# Minibinder edits against a phage tail fibre protein

The target is a phage tail fibre protein N-terminal domain-containing protein, possibly a single domain of it.

Target sequence: MTDYANHTEAVVTLLARTKMMKARAGILPLPKITGIAFGDGGTDSDSQVLTPDGSQTELNHELLRKPIDRYTVLSDTKCRYECTLEKGELTGAYISEAALYDEEGDLVAIKNFLPKGKDSDLEMTIQMDDEF

Starting binder: ERERERRERFERFAEAFYRLFDERHPELGITRLEIEDIPDDGSWRIYLEMNFDGDPDDEFGLYLHFGPDVLPASDEEVEALIERILRLFAGFV

Predicted structure:
């Protein structure tokens, strides 16, 4: 029987945590989330989901990054960011890694997952949650 | 009039989708499925939420947006759409 479990591995980057610490301390303001980066490097050659490293500053193989379309506050500690892949964007790609990035271009949170295919004839709006 | 006829076709499509998707793979952990008509431009969308690893707090959500000319009209076309959506989640394994 094929296992259809929807598996993921995720990390909040060390740099993001450093920025949060500095913002709490009043040293620098916290840069805001501005977009989502997408890649196909989230699995190994045996299709196993890789565990991202907190010291990582980039995706394993970034294909595209885009500004968010909008955000929605879901709770006191959870914010949902949305990004739309247009018709023709990433056609034929199997996306297996995504990251929130901030206005300084730095990755804040990285999520690796089993591949998701993108078709040419539809727009796909992808949501990523940032939870504290 | 034309809008009424389209709405009726959409409702038949949505009913068929829900009926045929009930034979779906529960192992995907789908927690929310909504099919929504967008009458402003005649488009429509499917919203899906699912859990990662069975964790109710670790959700993956998608909107799949379709243009006004892409509306399945038969059970066979609805089944093809369902298979297309399942491939998006499972990838090519």
């Amino acid at each position: 029987m094929t296992d259809y479990a929807n598996h993921t591995e995720a990390v909040v980057t060390l740099l993001a945590r450093t920025k949060m610490m500095k913002a709490r301390a009043g040293i620098l303001p916290l840069p805001k989330i501005t977009g989502i980066a997408f890649g196909d490097g989230g699995t190994d050659s045996d299709s196993q989901v890789l565990t991202p490293d907190g010291s990582q500053t980039e995706l394993n193989h970034e294909l595209l990054r885009k500004p968010i379309d909008r955000y929605t506050v879901l709770s006191d500690t959870k914010c949902r960011y949305e990004c739309t892949l247009e018709k023709g964007e990433l056609t034929g790609a199997y996306i297996s890694e995504a990251a929130l990035y901030d206005e300084e271009g730095d990755l804040v949170a990285i999520k690796n997952f089993l591949p998701k295919g993108k078709d040419s004839d539809l727009e796909m709006t992808i949501q990523m949650d940032d939870e504290f | 009039e034309r809008e009424r006829e389209r709405r009726e076709r959409f409702e038949r499509f949505a009913e068929a989708f829900y009926r045929l998707f009930d034979e779906r793979h529960p192992e995907l952990g789908i927690t929310r499925l909504e099919i929504e008509d967008i009458p402003d431009d005649g488009s429509w969308r499917i919203y899906l939420e699912m859990n990662f690893d069975g964790d109710p707090d670790d959700e993956f959500g998608l909107y799949l947006h379709f243009g006004p000319d892409v509306l399945p009209a038969s059970d066979e076309e609805v089944e093809a759409l369902i298979e297309r959506i399942l491939r998006l989640f499972a990838g090519f394994v």

Nothing here is measured: all structures and effects on binding are model predictions.

## Asp58→Gly and Arg84→Glu

The predicted takeaway for Asp58→Gly with Arg84→Glu: binding deteriorates. In the starting design, binder Asp58, in a loop, forms a salt bridge with target Lys111, and Arg84, in helix 2, forms one with target Asp119. The variant has no reliable pose. Removing one charge and reversing the other plausibly costs both bridges. The starting design remains the current lead.

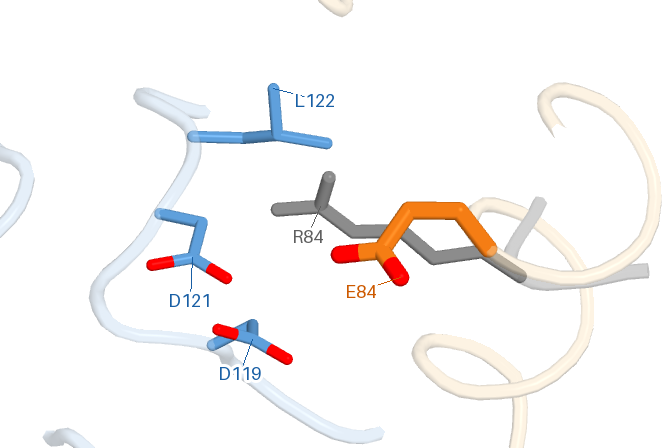
Arg84→Glu near target Asp119, Asp121 and Leu122, with the old side chain gray, the new one orange and target residues blue. The close-ups each come from a single predicted structure, whose polar contacts are dashed; the text counts only contacts that most of the models share.

## Tyr47→His and Phe60→Tyr

The Tyr47→His, Phe60→Tyr variant is predicted to lose affinity. Binder Tyr47, in strand 2, only grazes target Arg80 and Gln127, while Phe60, in strand 3, rests against target Lys116. An added hydroxyl might be awkward to bury there, but with no dependable pose the cause stays open.

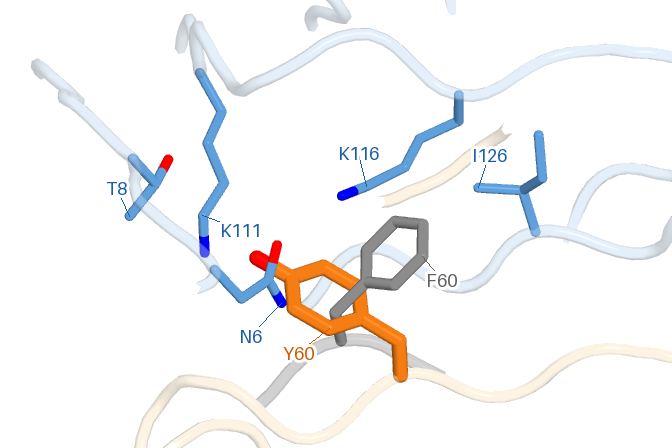
Phe60→Tyr, laid onto the earlier design's pose, with target Thr8, Lys111, Lys116 and Ile126.

## Leu28→Tyr and Arg84→Glu

Leu28→Tyr with Arg84→Glu is unfavorable for predicted binding, and the variant cannot be placed with confidence. Binder Leu28, in helix 1, lies against target Tyr4, where a ring may fit less well. Glu84 again replaces the positive partner of target Asp119 with an acid, making it a recurring suspect.

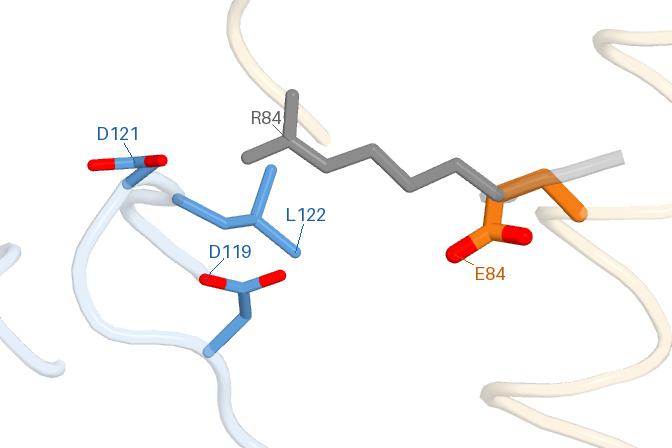
Arg84→Glu beside target Asp119, Asp121 and Leu122.

## Phe52→Leu and Phe60→Tyr

Predicted affinity class for Phe52→Leu with Phe60→Tyr: compromised. The binder's loop residue Phe52 spans target Asn6, His7, Thr8, Lys111 and Phe113, and leucine offers less surface. However, Tyr60 has now appeared in two weaker variants, and no trustworthy pose separates the effects.

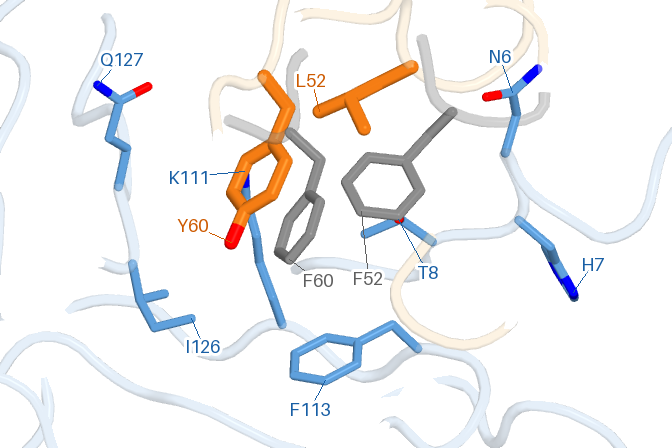
Phe52→Leu and Phe60→Tyr with target Asn6, His7, Thr8, Lys111 and Phe113.

## Glu59→Gln and Phe89→Gln

For Glu59→Gln with Phe89→Gln, the prediction is that binding holds steady. In binder strand 3, Gln59 gives up a salt bridge with target Arg80 but also removes a negative charge near target Asp129. In helix 2, position 89 trades packing against target Lys116 for a backbone hydrogen bond to it. These exchanges may cancel, and neither edit is kept.

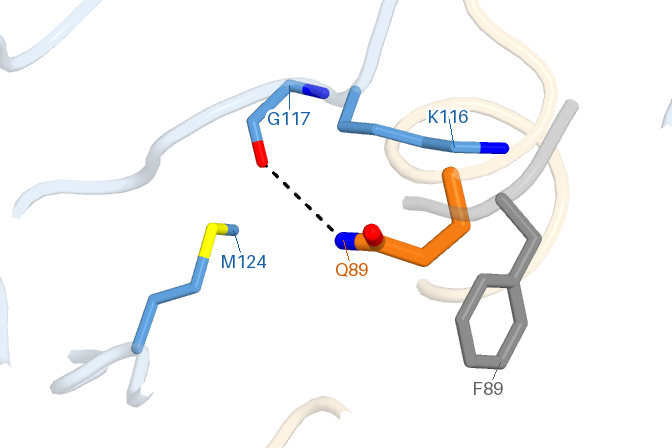
Phe89→Gln near target Lys116, Gly117 and Met124.

## Leu28→Asp and Phe52→Ile

The Leu28→Asp, Phe52→Ile variant loses affinity in the model and yields no convincing pose. Both original residues contact the target's N-terminal stretch. Aspartate is a poor substitute for leucine against target Tyr4, and β-branched isoleucine may not fill the ring's place. Either could be responsible.

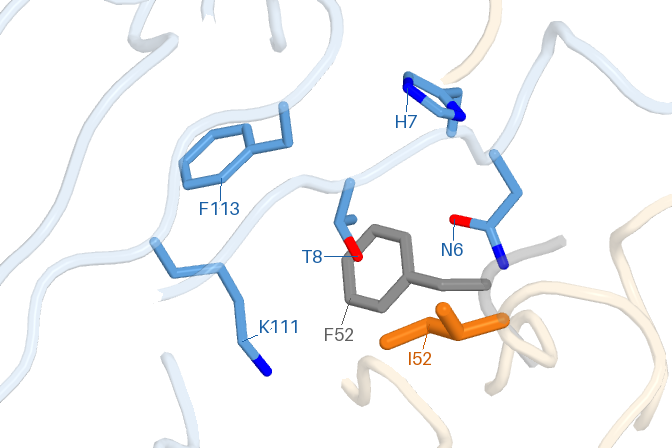
Phe52→Ile among target Asn6, His7, Thr8, Lys111 and Phe113.

## Phe52→Leu, Leu62→Ala and Leu88→Asp

Together, Phe52→Leu, Leu62→Ala and Leu88→Asp are neutral for predicted binding. Leu52 retains only the contact with target Thr8, so the ring appears dispensable here, which shifts the earlier suspicion toward Tyr60. Position 62, in strand 3, hardly reaches the target either way. Asp88, in helix 2, keeps the backbone hydrogen bond with target Gly117, but loses its packing and sits near negative target Asp119. The current lead stands.

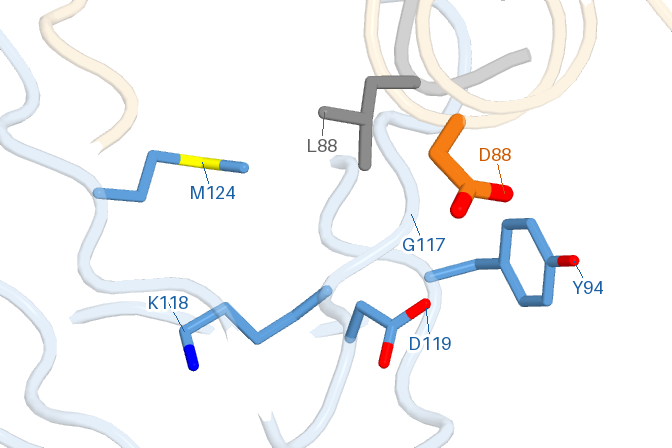
Leu88→Asp near target Tyr94, Gly117, Lys118 and Asp119.

## Phe60→Leu and Gly61→Arg

Predicted affinity class for Phe60→Leu with Gly61→Arg: greatly improved. The pose shifts, and binder Leu60 touches target Met124 and Ile126 as well as Lys116. Gly61 offered only backbone pairing with target Gln127. Arg61 pairs with Thr125 instead, hydrogen-bonds to Gln127 and forms a salt bridge with target Glu82, despite nearby target Arg70.

Strand 3 now has more hydrophobic contact on one face and a long polar side chain on the other, which probably outweighs the lost bridge from binder Glu59 to target Arg80. This variant becomes the current lead.

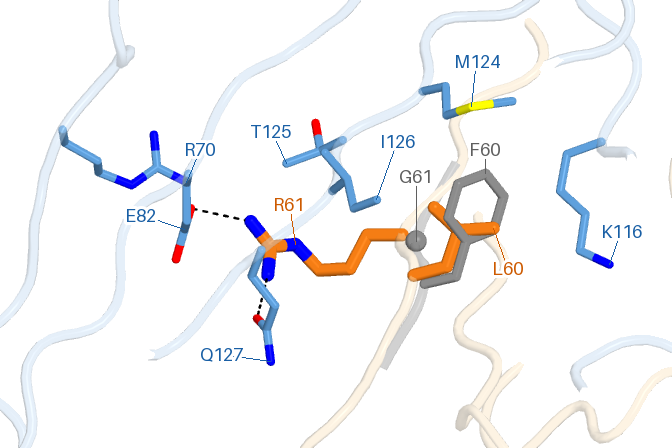
Gly61→Arg and Phe60→Leu, with the old binder laid onto the new pose, among target Arg70, Glu82, Lys116, Met124, Thr125, Ile126 and Gln127.

## Glu59→Asp and Leu64→Asn

The modelled takeaway for Glu59→Asp with Leu64→Asn: binding is about the same. Position 59 leaves target Gln127 for a salt bridge with Lys111 and backbone pairing with Asp129. Position 64, also in strand 3, moves from target Asp121 and Leu122 to Met124. Binder Asp53 loses hydrogen bonds to target Asn6 and His7, perhaps offsetting the gains. The edits are not carried forward.

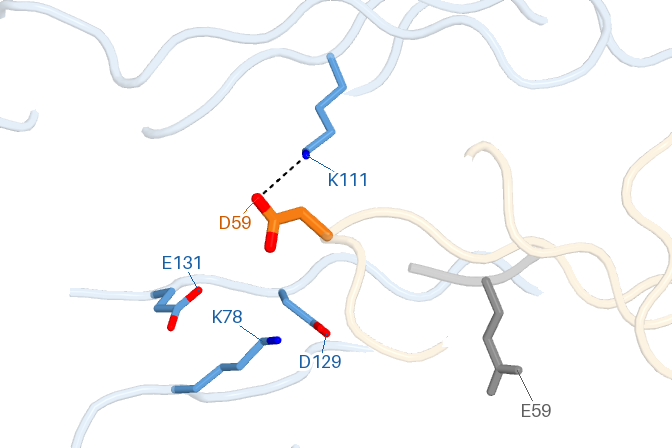
Glu59→Asp, with the old binder laid onto the new pose, near target Lys78, Lys111, Asp129 and Glu131.

## Arg61→Gly and Arg87→Lys

The Arg61→Gly, Arg87→Lys variant is expected to lose much of its affinity, and its pose is uncertain. Binder Arg87, in helix 2, merely brushes target Tyr94, and lysine preserves its charge. The likelier cause is removal of the Arg61 side chain, which engaged target Glu82, Thr125 and Gln127.

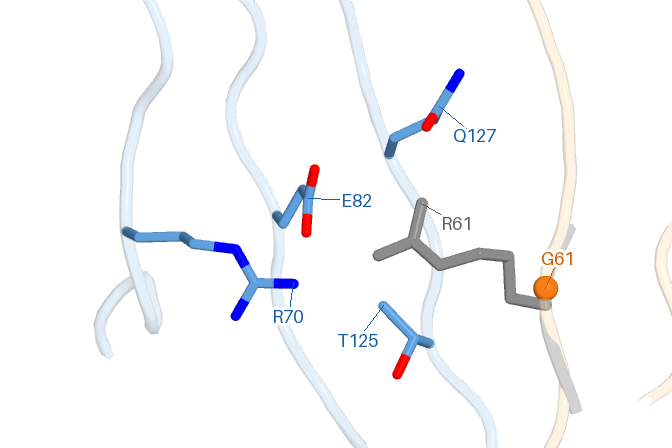
Arg61→Gly, laid onto the earlier design's pose, with target Arg70, Glu82, Thr125 and Gln127.

## Phe89→Leu and Ala90→Thr

Phe89→Leu with Ala90→Thr is favorable for predicted binding. Binder Phe89 lay against target Lys116 and Leu122, whereas Leu89 makes a backbone hydrogen bond to Lys116. Thr90 just reaches target Tyr4, where alanine had no steady contact.

The pose moves: binder Met50 meets target Lys116 and Asp58 hydrogen-bonds to target Thr8, while Phe52 leaves Asn6, Thr8 and Phe113. The gain may come from this reseating as a whole. The variant becomes the current lead.

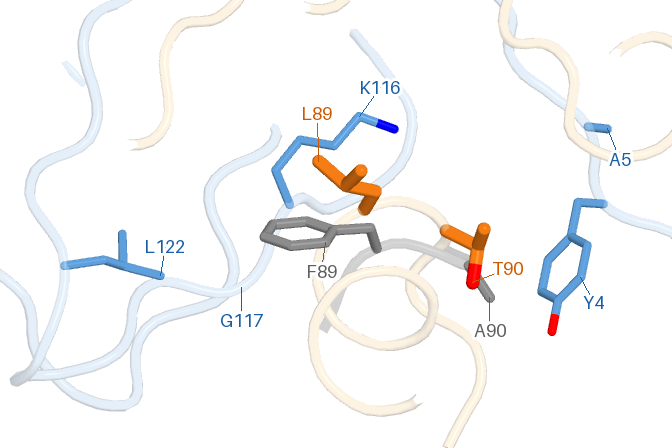
Phe89→Leu and Ala90→Thr near target Tyr4, Lys116, Gly117 and Leu122.

## Glu59→Thr, His65→Lys and Leu88→Asn

Predicted affinity class for Glu59→Thr, His65→Lys and Leu88→Asn: improved. Thr59 keeps a backbone hydrogen bond to target Lys111 and drops one to Thr8. Lys65, in strand 3, preserves backbone pairing with target Glu123. Asn88 holds target Gly117 as leucine did and adds a hydrogen bond to Asp119. An amide can donate to that carboxylate, unlike the aspartate tried earlier, although its share of the gain is not isolated. All three edits enter the current lead.

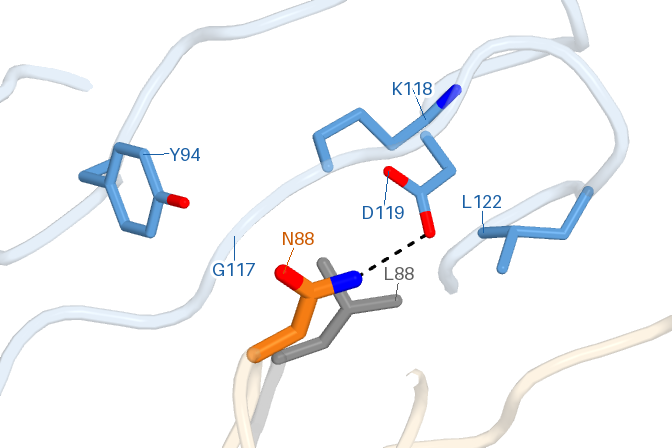
Leu88→Asn beside target Gly117, Lys118, Asp119 and Leu122.

## Ile30→Val and Met50→Gln

For Ile30→Val with Met50→Gln, the computed takeaway is that binding weakens. Binder loop position 30 has no steady target contact with either residue. Met50, in strand 2, nestles against target Asn6 and Lys116, while Gln50 offers a hydrogen bond to Lys116. Binder Leu89 also loses its packing there, and Asp58 loses a hydrogen bond to target Thr8. Nonpolar contact seems to suit this spot better.

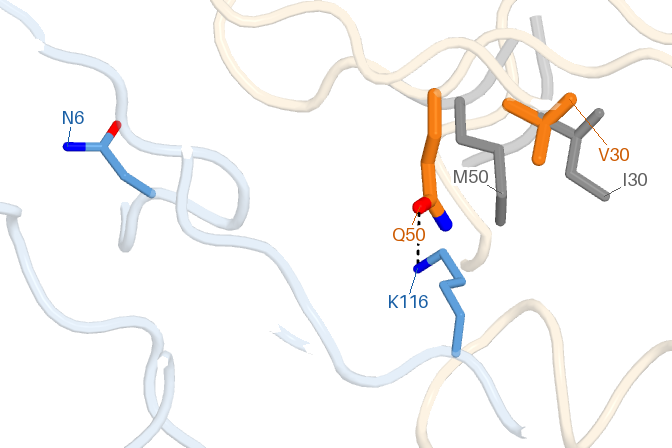
Met50→Gln and Ile30→Val with target Asn6 and Lys116.

## Tyr63→Arg, Gly67→Asn and Thr90→Ser

The Tyr63→Arg, Gly67→Asn, Thr90→Ser variant loses substantial predicted affinity. Binder Tyr63, in strand 3, pairs its backbone with target Thr125 and lies against it. Arg63 still touches Thr125, but pairs with Glu123 and approaches positive target Arg70. The pose shifts, and binder Asp58 loses contacts with target Thr8. Positions 67 and 90 make little or no contact, so altered strand pairing and charge repulsion are the likelier causes.

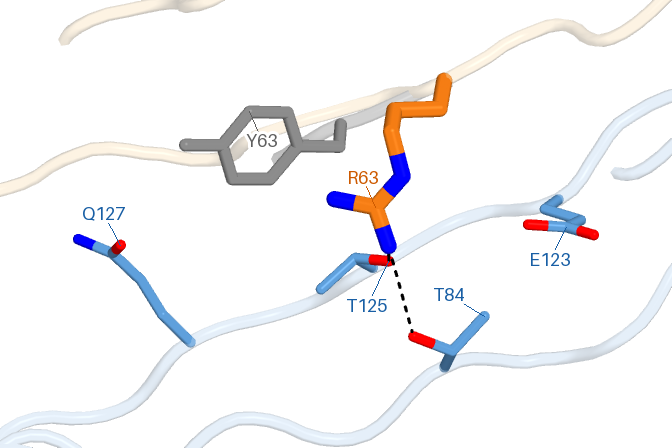
Tyr63→Arg near target Thr84, Glu123, Thr125 and Gln127.

## Thr59→Tyr and Tyr63→His

Thr59→Tyr with Tyr63→His is predicted to be unfavorable for binding. Both positions keep their backbone hydrogen bonds, to target Lys111 and Thr125 respectively. Tyr59 adds no contact, and the smaller His63 no longer packs against Thr125, which may account for the decline.

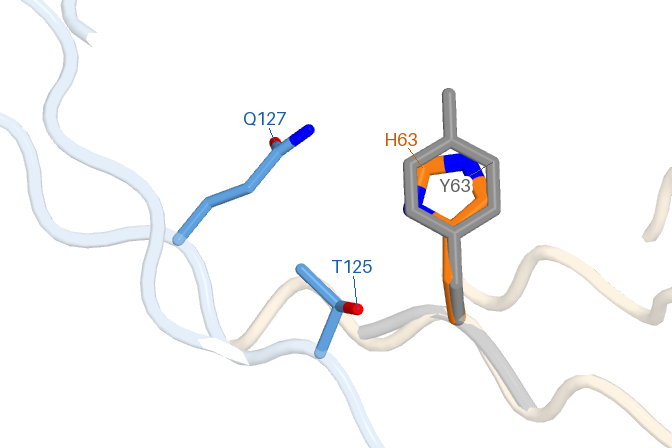
Tyr63→His with target Thr125 and Gln127.

## Arg61→Phe and Tyr63→Phe

Modelled affinity class for Arg61→Phe with Tyr63→Phe: compromised. In the current lead, binder Arg61 lies against target Arg80 and Gln127, pairs with the Gln127 backbone and forms a salt bridge with Asp129. Phe61 keeps the packing and pairing but loses the bridge. Phe63 retains its contacts with target Thr125 and adds Gln127, so the missing charge is the more apparent cost, though the tyrosine hydroxyl may also matter.

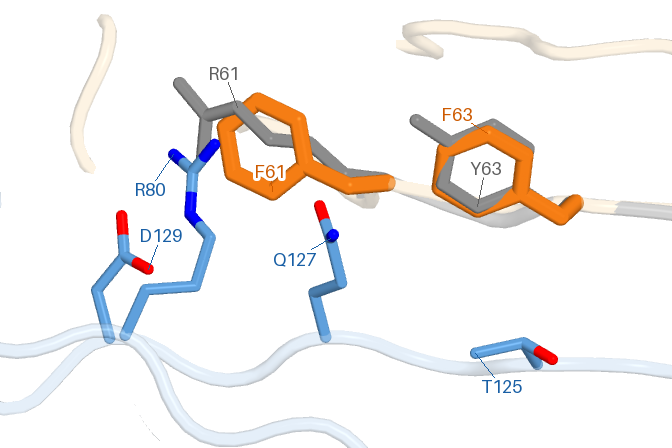
Arg61→Phe and Tyr63→Phe with target Arg80, Thr125, Gln127 and Asp129.

## Met50→Arg and Gly67→Tyr

The predicted takeaway for Met50→Arg with Gly67→Tyr: binding deteriorates sharply. Tyr67, in a binder loop, gains packing against target Lys87 and Glu123 and a hydrogen bond to the latter. Arg50, however, abandons target Asn6 and Lys116 and only skims Tyr4, and binder positions 58 to 60 lose contacts too. As with glutamine, a polar replacement seems to spoil the packing beside Lys116, though losing a flexible glycine could contribute.

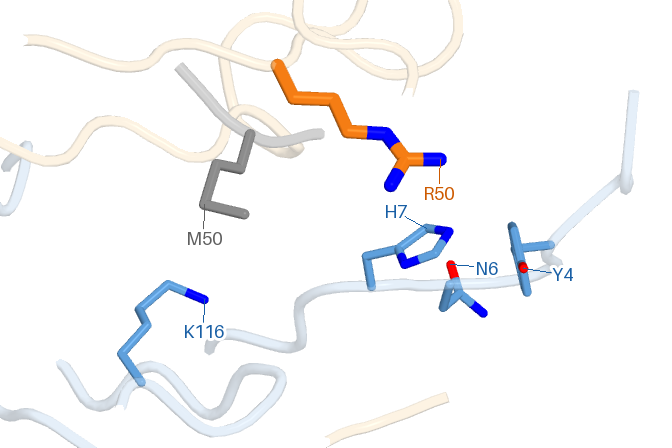
Met50→Arg near target Tyr4, Asn6, His7 and Lys116.

## Leu62→Val and Arg84→Glu

The Leu62→Val, Arg84→Glu variant is computed to lose a great deal of affinity. Binder Arg84 bridges both target Asp119 and Asp121, whereas Glu84 loses both bridges and puts a negative charge near Asp119. The pose shifts, with Val62 touching target Leu122 instead of Ile126. Charge reversal is the probable main cause, since every variant carrying it has fared worse.

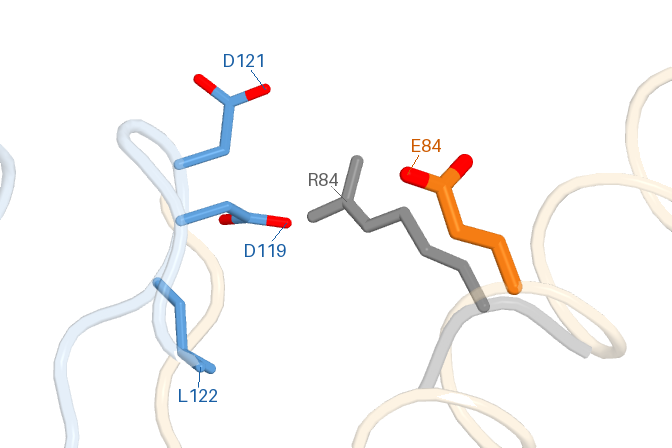
Arg84→Glu with target Asp119, Asp121 and Leu122.

## Arg61→Lys and Arg84→Lys

Arg61→Lys with Arg84→Lys is unfavorable for modelled binding. Lys61 reproduces the arginine's contacts, including the bridge to target Asp129. Lys84 keeps both bridges and loses only packing against target Asp119. The contacts explain little here, though arginine's broad guanidinium group may fit one or both sites better. The current lead is unchanged.

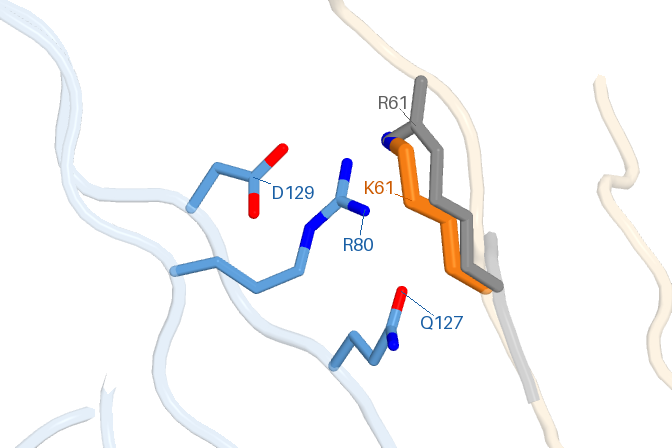
Arg61→Lys beside target Arg80, Gln127 and Asp129.

## The best design

The best design carries Glu59→Thr, Phe60→Leu, Gly61→Arg, His65→Lys, Leu88→Asn, Phe89→Leu and Ala90→Thr. It is predicted to bind far better than the starting design, with a confidently modelled interface.

Final binder: ERERERRERFERFAEAFYRLFDERHPELGITRLEIEDIPDDGSWRIYLEMNFDGDPDDTLRLYLKFGPDVLPASDEEVEALIERILRNLTGFV

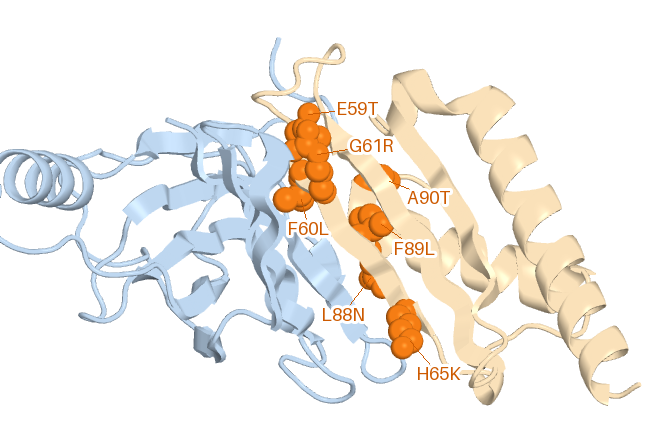
The whole final complex, with the target pale blue, the binder pale orange and side chains that differ from the start as orange spheres.

## What this target wants from a binder

The predictions favor a binder strand that pairs with a target strand, with binder positions 61, 63 and 65 bonded to the backbone of target Gln127, Thr125 and Glu123. Arginine suits position 61, where it reaches target Asp129, and tyrosine suits 63, against Thr125. On the opposite face, binder Leu60, Leu62, Leu64 and Phe66 cover target Phe113, Lys116, Ile126, Met124 and Leu122, although position 64 tolerated asparagine in an earlier design.

They also favor a helix against the target loop ending in Asp119 and Asp121, with arginine at binder position 84 for both acids and asparagine at 88 for Gly117 and Asp119. Nonpolar side chains, binder Met50 and Leu89, suit target Lys116, and binder Asp58 supplies hydrogen bonds to target Thr8.

The models argue against an acid at binder position 84, polar replacements at 50, tyrosine at 60, and replacing Arg61 or Tyr63. Even exchanging both interface arginines for lysine lowers predicted affinity. Because the edits came in groups, these preferences are inferences, firmest where several variants agree.